A minibinder for a Bypass of forespore C domain protein

The target is the Bypass of forespore C C-terminal domain-containing protein of Clostridioides difficile, and the sequence used here may represent one domain of it. Its site is an acidic surface formed by a helix, a neighbouring strand and loop, and the end of the chain.

Target sequence: MSEVQSTGDTDTKVDPAKFNKYTLETEDEFIVLYKYDKEGKKELVEKTDISIGALPKKVQDEIKKGIILNSEDEAYTRLEEFGS

Starting design, a helical minibinder of 93 residues: LREEIRRNIKHFKKALRRVIEREDLTEEEVRRSIAKLTKFYAMLLTNAIRDYARRNGISEEQTLNKIRLRIRILLVYARRYYKKWKILKRLRQ

Folding the sequences together gives this model.
């Protein structure tokens, strides 16, 4: 607790914009689809075979920040654009 | 492979659009047509991915992962277009 006792969960603070949303993020240089529940708990939906390094730098930066999506359908549409 | 997959998904979407734009089909005919298109393009993508995997020494696990992702994409579009057809049907009435 080095630094500081805070009243929140500082290890896994989740942006409220992600609550009840899907995200595309990165893990080990591949795009990963997560689902956040209404309390911010992240669950793995799918690790894809799409390498982030094959994408334009601007897109890589967006995925590293996390692309927030409203539905699984939107997520797979975006994945189709990246890696088909 | 990547370009072949992209082309096939594009063709799938166009074929789906043609089905739902027909005004002379029953719900059962639309559902059946969408299912047939989905199965056909799933077969095309599966064959292409397996051929690529064989030529490039890709493991069965990785091959199945590639196939599963693309099948899920096809299913997303199949569901989306069926939903569009239901909306169009209501507007025509």
């Amino acid at each position: 607790m080095s630094e500081v006792q805070s009243t929140g969960d500082t290890d896994t603070k989740v942006d409220p914009a992600k609550f009840n949303k899907y995200t595309l993020e990165t893990e080990d240089e591949f795009i990963v689809l997560y689902k956040y529940d209404k309390e911010g708990k992240k669950e793995l939906v799918e690790k894809t075979d799409i390498s982030i390094g094959a994408l334009p730098k601007k897109v890589q930066d967006e995925i590293k920040k996390g692309i927030i999506l409203n539905s699984e359908d939107e997520a797979y549409t975006r994945l189709e654009e990246f890696g088909s | 492979l990547r370009e072949e997959i992209r082309r096939n998904i594009k063709h799938f979407k166009k074929a789906l659009r043609r089905v739902i734009e027909r005004e002379d089909l029953t719900e059962e005919e639309v559902r059946r047509s969408i299912a047939k298109l989905t199965k056909f393009y799933a077969m095309l993508l599966t064959n292409a991915i397996r051929d690529y995997a064989r030529r490039n020494g890709i493991s069965e696990e990785q091959t199945l992962n590639k196939i599963r992702l693309r099948i899920r994409i096809l299913l997303v579009y199949a569901r989306r277009y069926y939903k569009k057809w239901k909306i169009l049907k209501r507007l025509r009435q």

All structures and binding outcomes described here are computational estimates, and none has been measured.

The starting binder engages the site mainly through its third helix. Its Leu69, Arg72, Ile73 and Val76 gather around target Tyr76. Binder Lys66 and Arg70 form salt bridges with target Asp49, binder Arg72 with target Glu46, and binder Arg79 with target Asp73. The first helix rests against target Glu80 and Ser84. Each variant is made from the running best, initially this design, and compared with it.

The pair R70N and V76R is expected to weaken binding greatly. Binder Arg70 pairs with target Asp49 and hydrogen-bonds to the backbone of Gly83, while binder Val76 lies against target Asp73 and Tyr76. The variant cannot be placed reliably on the target, so its new contacts are unknown. Either the lost charge at position 70 or the added bulk at 76 could be responsible.

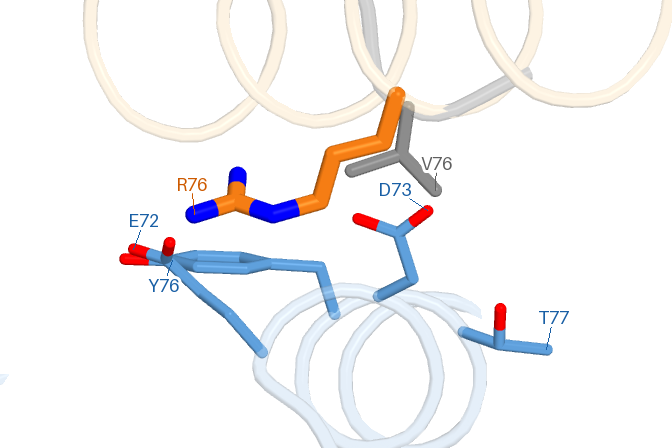
V76R laid onto the earlier design's pose, with the old side chain in gray, the new one in orange and target Glu72, Asp73, Tyr76 and Thr77 in blue. Here and below, any dashes link polar atoms that lie close in one sampled model; the discussion ignores those that don't recur across predictions.

The R72Y variant's predicted affinity is far lower than that of the running best. Besides its salt bridge to target Glu46, binder Arg72 both leans on target Tyr76 and hydrogen-bonds to it. No dependable pose emerges with tyrosine, which offers a flat surface and a hydroxyl but presumably cannot replace the long, charged side chain.

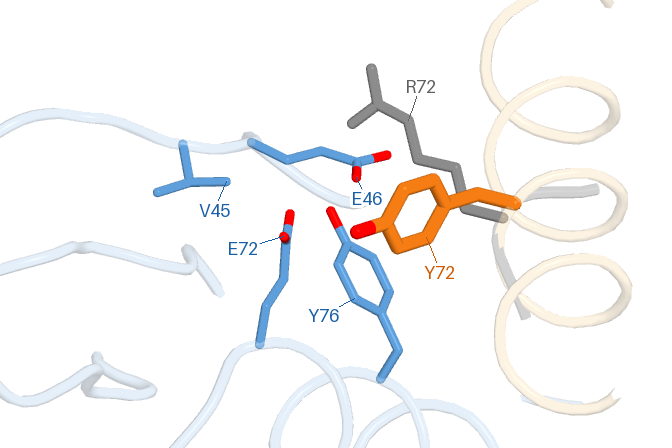
R72Y overlaid on the earlier pose, near target Glu46 and Tyr76.

The computed effect of K13E with R72I is a large reduction in binding. Binder Lys13, on the first helix, only grazes target Glu80, but glutamate there would bring like charges together. Isoleucine cannot make the polar bonds of binder Arg72. The variant's position on the target is uncertain, and the two costs cannot be separated.

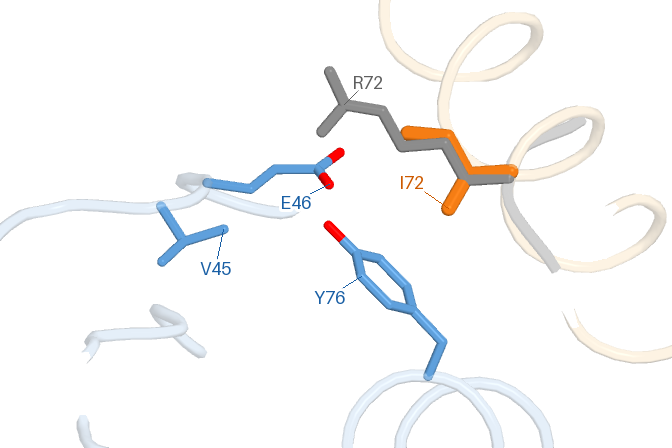
R72I overlaid on the earlier pose, with target Val45, Glu46 and Tyr76.

Together, I58V and W85Y are expected to leave binding about as it is. Binder Ile58 lies in a loop and Trp85 toward the end of the third helix, and neither position keeps in contact with the target before or after substitution. These conservative changes are not carried forward.

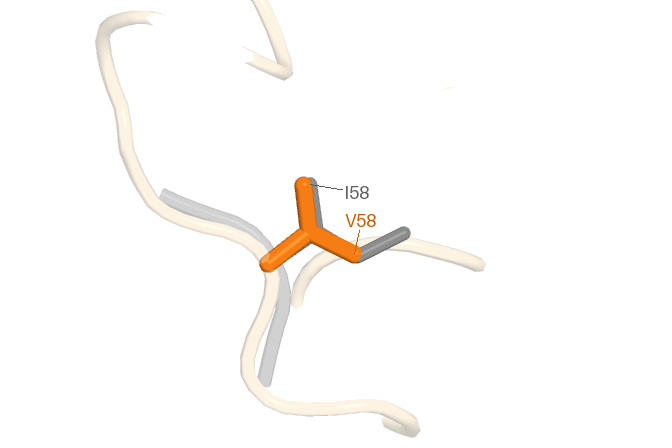
I58V, with no target residue close enough to be drawn.

For the K66Y variant, the modelled affinity is lower than that of the running best. Binder Lys66, on the third helix, rests against target Asp49 and pairs with its charge. The tyrosine's contacts cannot be assigned with confidence, but a neutral ring cannot keep the salt bridge, which may account for the decline.

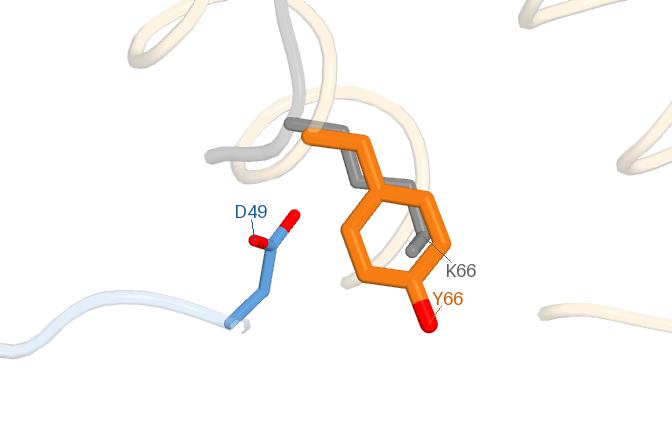
K66Y beside target Asp49.

The predicted effect of I9V with K66R, judged against the running best, is a reduction in binding. Binder Ile9 reaches from the first helix to target Glu80, and valine is one carbon shorter. Arginine retains the charge that binder Lys66 presents to target Asp49 but changes its reach and shape. Fit may therefore matter at one or both positions, although there is no reliable pose to show which.

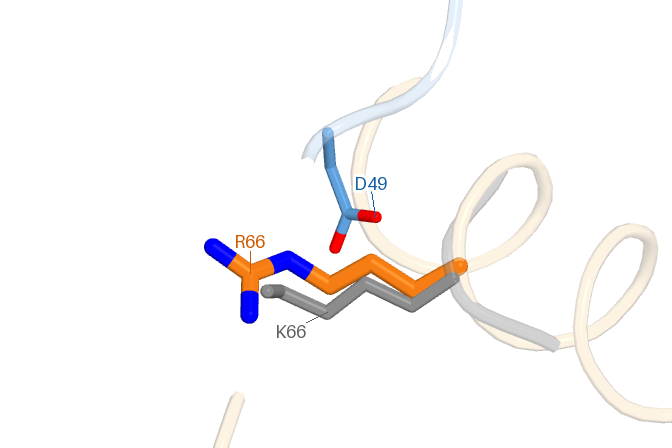
K66R beside target Asp49.

R6Q is expected to leave binding essentially unchanged. Binder Arg6, on the first helix, lies against target Ser84, whereas glutamine only brushes target Gly83. Neither that packing nor the positive charge appears essential here. The starting design remains the running best.

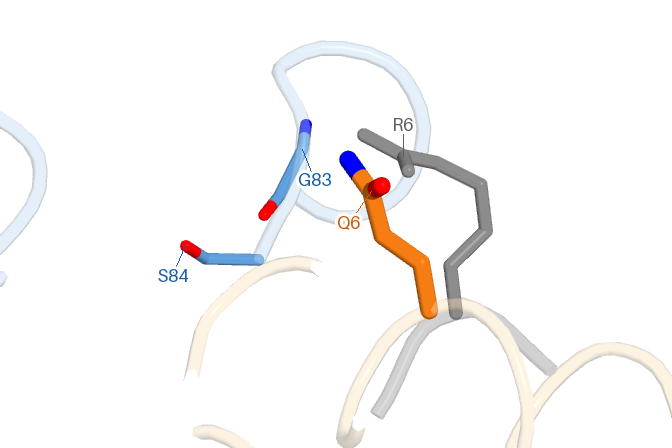
R6Q near target Gly83 and Ser84.

The L69I variant's computed affinity is lower than that of the running best. Binder Leu69, on the third helix, nestles against target Ile50 and Tyr76, a hydrophobic patch amid the acids. Isoleucine is the same size but branches closer to the backbone. Its placement is uncertain, yet the result suggests that shape matters here as well as hydrophobicity.

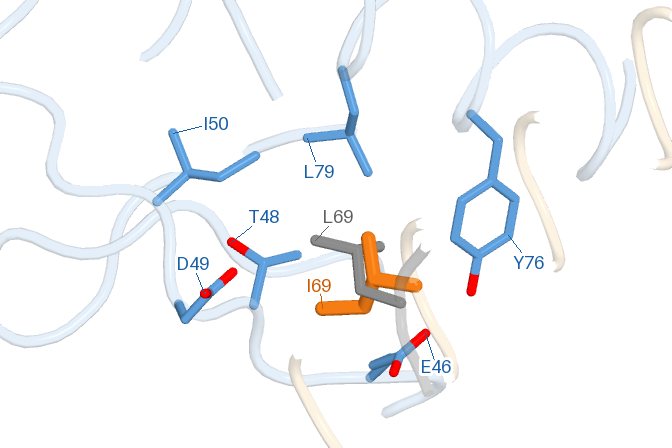
L69I among target Thr48, Ile50, Tyr76 and Leu79.

The modelled effect of L69K with R72F is a steep reduction in binding. Lysine would bring a charge to the patch formed by target Ile50 and Tyr76, while phenylalanine removes the charge that pairs with target Glu46. Either mismatch could explain why no convincing complex is found.

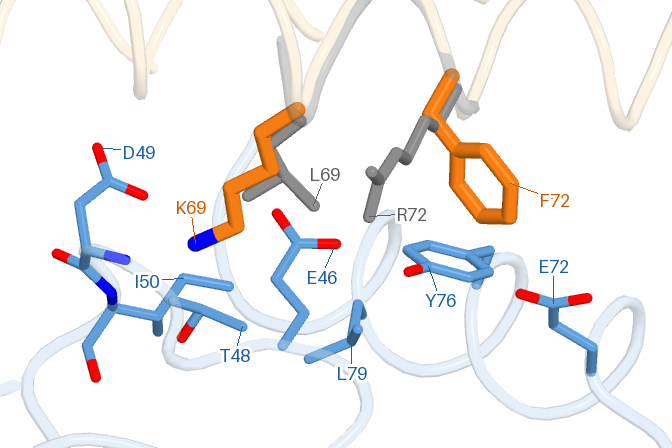
L69K and R72F overlaid on the earlier pose, near target Glu46, Ile50 and Tyr76.

The pair L64R and R80K is expected to improve binding. Both positions lie on the binder's third helix, and position 64 has no lasting target contact with either side chain. Binder Arg80 hydrogen-bonds to target Thr77, which the lysine scarcely reaches, and binder Lys66 also loses its packing against target Asp49. These contacts do not explain the gain, though extra positive charge may favor association with an acidic target. Both substitutions enter the running best.

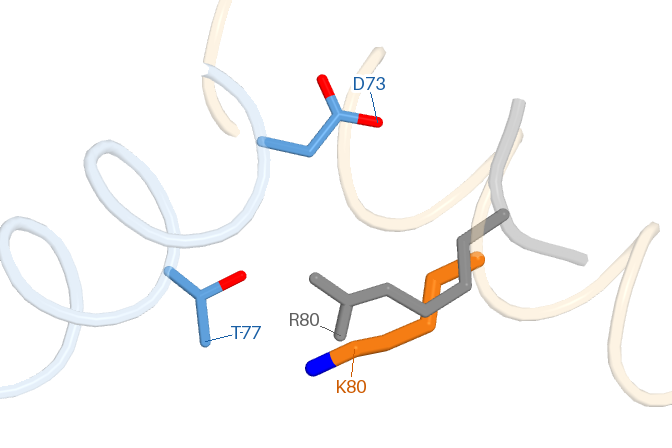
R80K near target Asp73 and Thr77.

The R6E variant's predicted affinity is far below that of the new running best. The packing of binder Arg6 against target Ser84 gives way to glancing contact with target Gly83 and Ser84. Since neutral glutamine is tolerated here in the starting design, the likelier cause is the added negative charge, which the acidic target would repel.

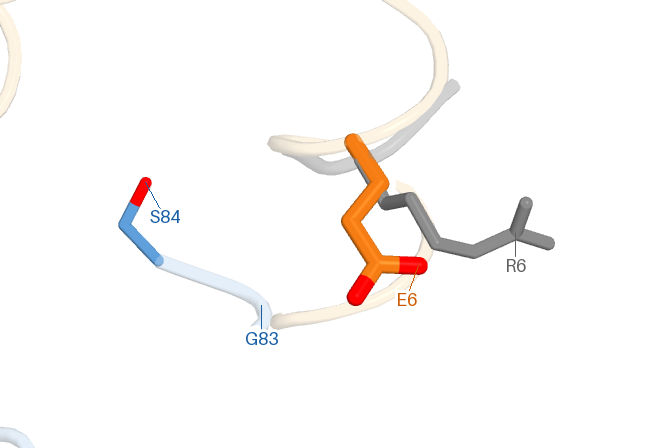
R6E near target Gly83 and Ser84.

The computed effect of K13V with R68S is a large loss of binding. In the running best, binder Lys13 now forms a salt bridge with target Glu80, and binder Arg68, on the third helix, lightly touches target Glu46. The variant has no well-defined pose. Removing positive charge near these acids is a plausible cause, but neither substitution is tested alone.

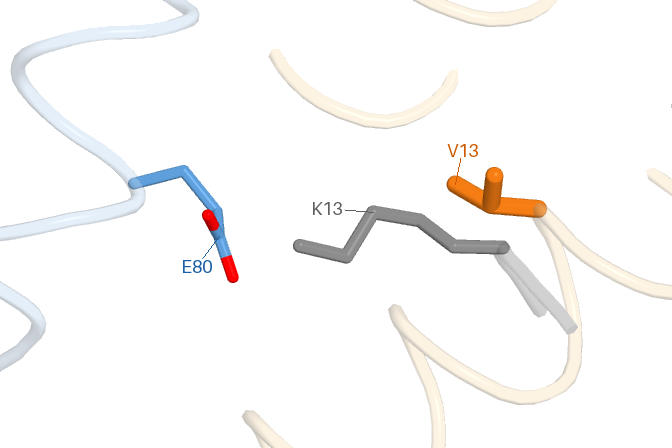
K13V beside target Glu80.

Combining L69S and K80L is expected to weaken binding sharply. Serine is small and polar, and probably cannot cover target Tyr76 as binder Leu69 does. Binder Lys80 has only marginal contact with target Thr77, but replacing it with leucine also removes a positive charge. The bound arrangement is unresolved, and either change may contribute.

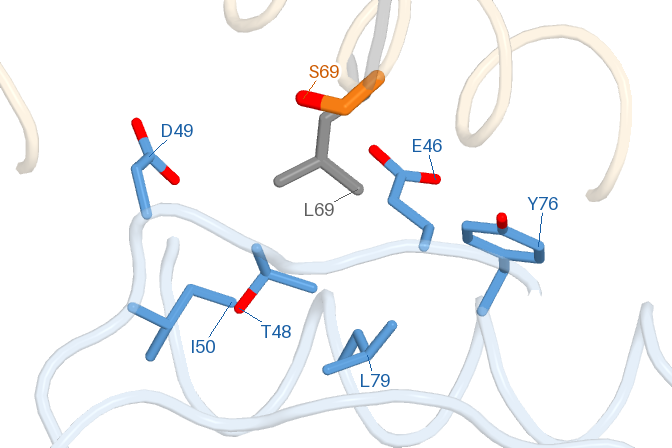
L69S overlaid on the earlier pose, among target Thr48, Ile50, Tyr76 and Leu79.

The V76A variant's predicted affinity is far higher than that of the running best. Binder Val76 presses against target Asp73 and Tyr76, whereas alanine keeps only the Asp73 contact, and binder Arg79 gains packing against that same aspartate. The smaller side chain may relieve crowding and let the helix settle more comfortably, and alanine also favors helical structure more than valine does. Crowding would fit the earlier variant with arginine here too, although that one carries a second substitution. V76A is carried forward.

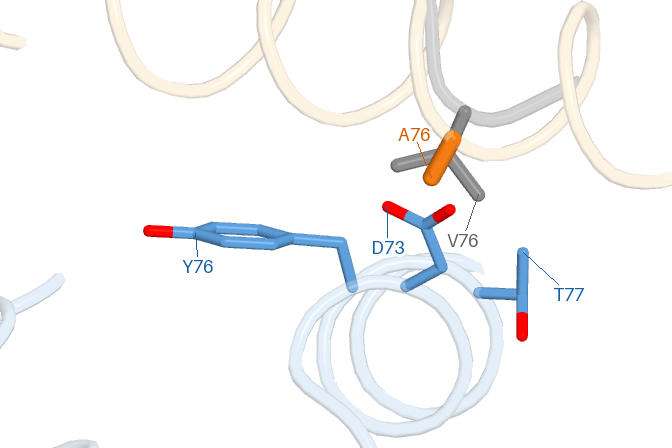
V76A with target Asp73, Tyr76 and Thr77.

The modelled effect of R72A with Y77F is a large reduction in binding. Alanine cannot reproduce the bonds from binder Arg72 to target Glu46 and Tyr76. Binder Tyr77, on the same helix, lies against target Thr77 and Glu80 and hydrogen-bonds to the latter, and phenylalanine lacks the hydroxyl for that bond. No trustworthy pose results, and the hydroxyl's own importance remains unknown.

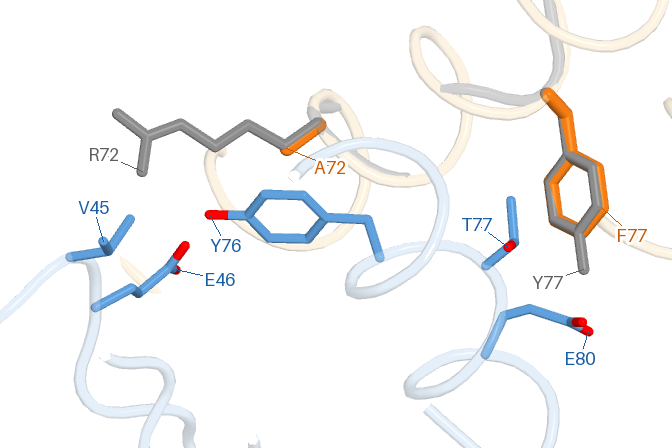
R72A and Y77F overlaid on the earlier pose, near target Glu46, Tyr76, Thr77 and Glu80.

R2T together with R72I is expected to weaken binding greatly. Binder Arg2, at the start of the first helix, has no persistent target contact in the running best, though it adds positive charge. The variant cannot be positioned with confidence. Loss of the bonds from binder Arg72 to target Glu46 and Tyr76 is the more likely cause, in keeping with every other replacement of that residue.

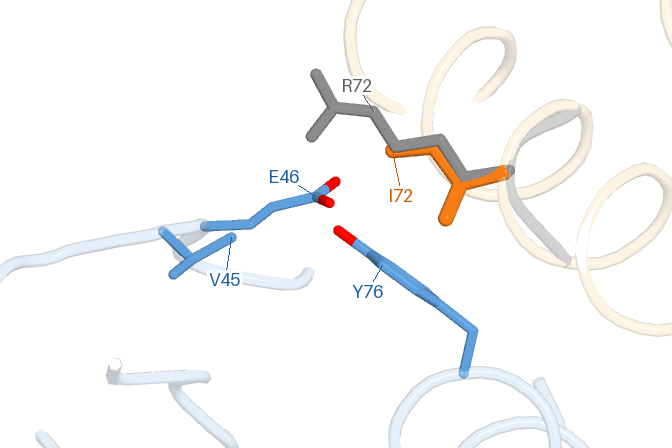
R72I overlaid on the earlier pose, beside target Val45, Glu46 and Tyr76.

With Y52A and I73F, the variant's computed affinity is higher than that of the running best. Binder position 52, on the second helix, has no steady contact with the target in either form. Binder Ile73 lies against target Tyr76 and Glu80, and phenylalanine keeps both while also reaching target Leu79. Broader hydrophobic contact is a reasonable explanation, but a contribution from Y52A cannot be excluded. Both substitutions are kept.

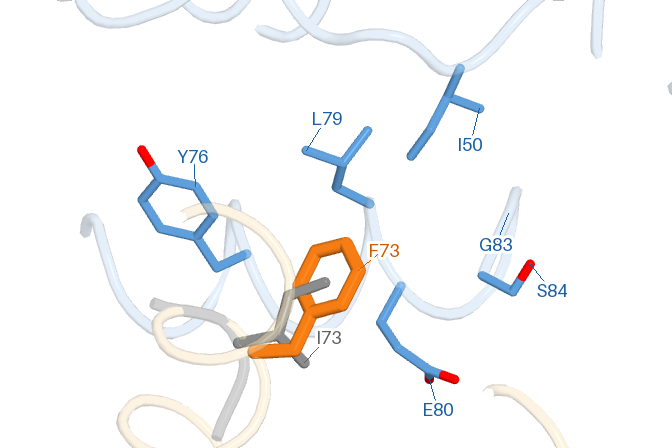
I73F among target Ile50, Tyr76, Leu79 and Glu80.

The best design overall carries Y52A, L64R, I73F, V76A and R80K. It is predicted to bind far better than the starting design, and its interface is modelled with confidence.

Final design: LREEIRRNIKHFKKALRRVIEREDLTEEEVRRSIAKLTKFYAMLLTNAIRDAARRNGISEEQTRNKIRLRIRFLLAYARKYYKKWKILKRLRQ

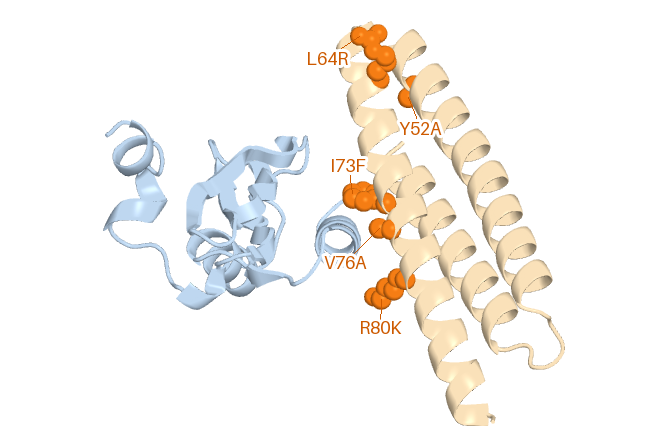
The whole final complex, with the target in pale blue, the binder in pale orange and the side chains that differ from the start as orange spheres.

For this target, the predictions favor a helix that fits closely around target Tyr76, with positive charges meeting the surrounding acids. The best-supported requirement is arginine at binder position 72, linking target Glu46 and Tyr76. Binder position 69 favors leucine, which in the final design meets target Thr48, Ile50 and Tyr76. Binder position 73 accommodates a phenylalanine extending to target Leu79, while binder position 76 does best with a small alanine against target Asp73.

Around this centre, the favored design pairs binder Lys66 and Arg70 with target Asp49, binder Arg79 with target Asp73, and binder Lys13 with target Glu80. Binder Ile9 and Tyr77 also meet that glutamate, and binder Arg2, Ile5 and Arg70 contact target Ser84. Of these outer positions only 66 is tested alone, so the individual value of the others is less certain. The predictions argue against replacing binder Arg72, changing the shape or polarity of binder Leu69, adding bulk at binder position 76, removing the charges that form salt bridges, or placing an acid at binder position 6, near the end of the target chain.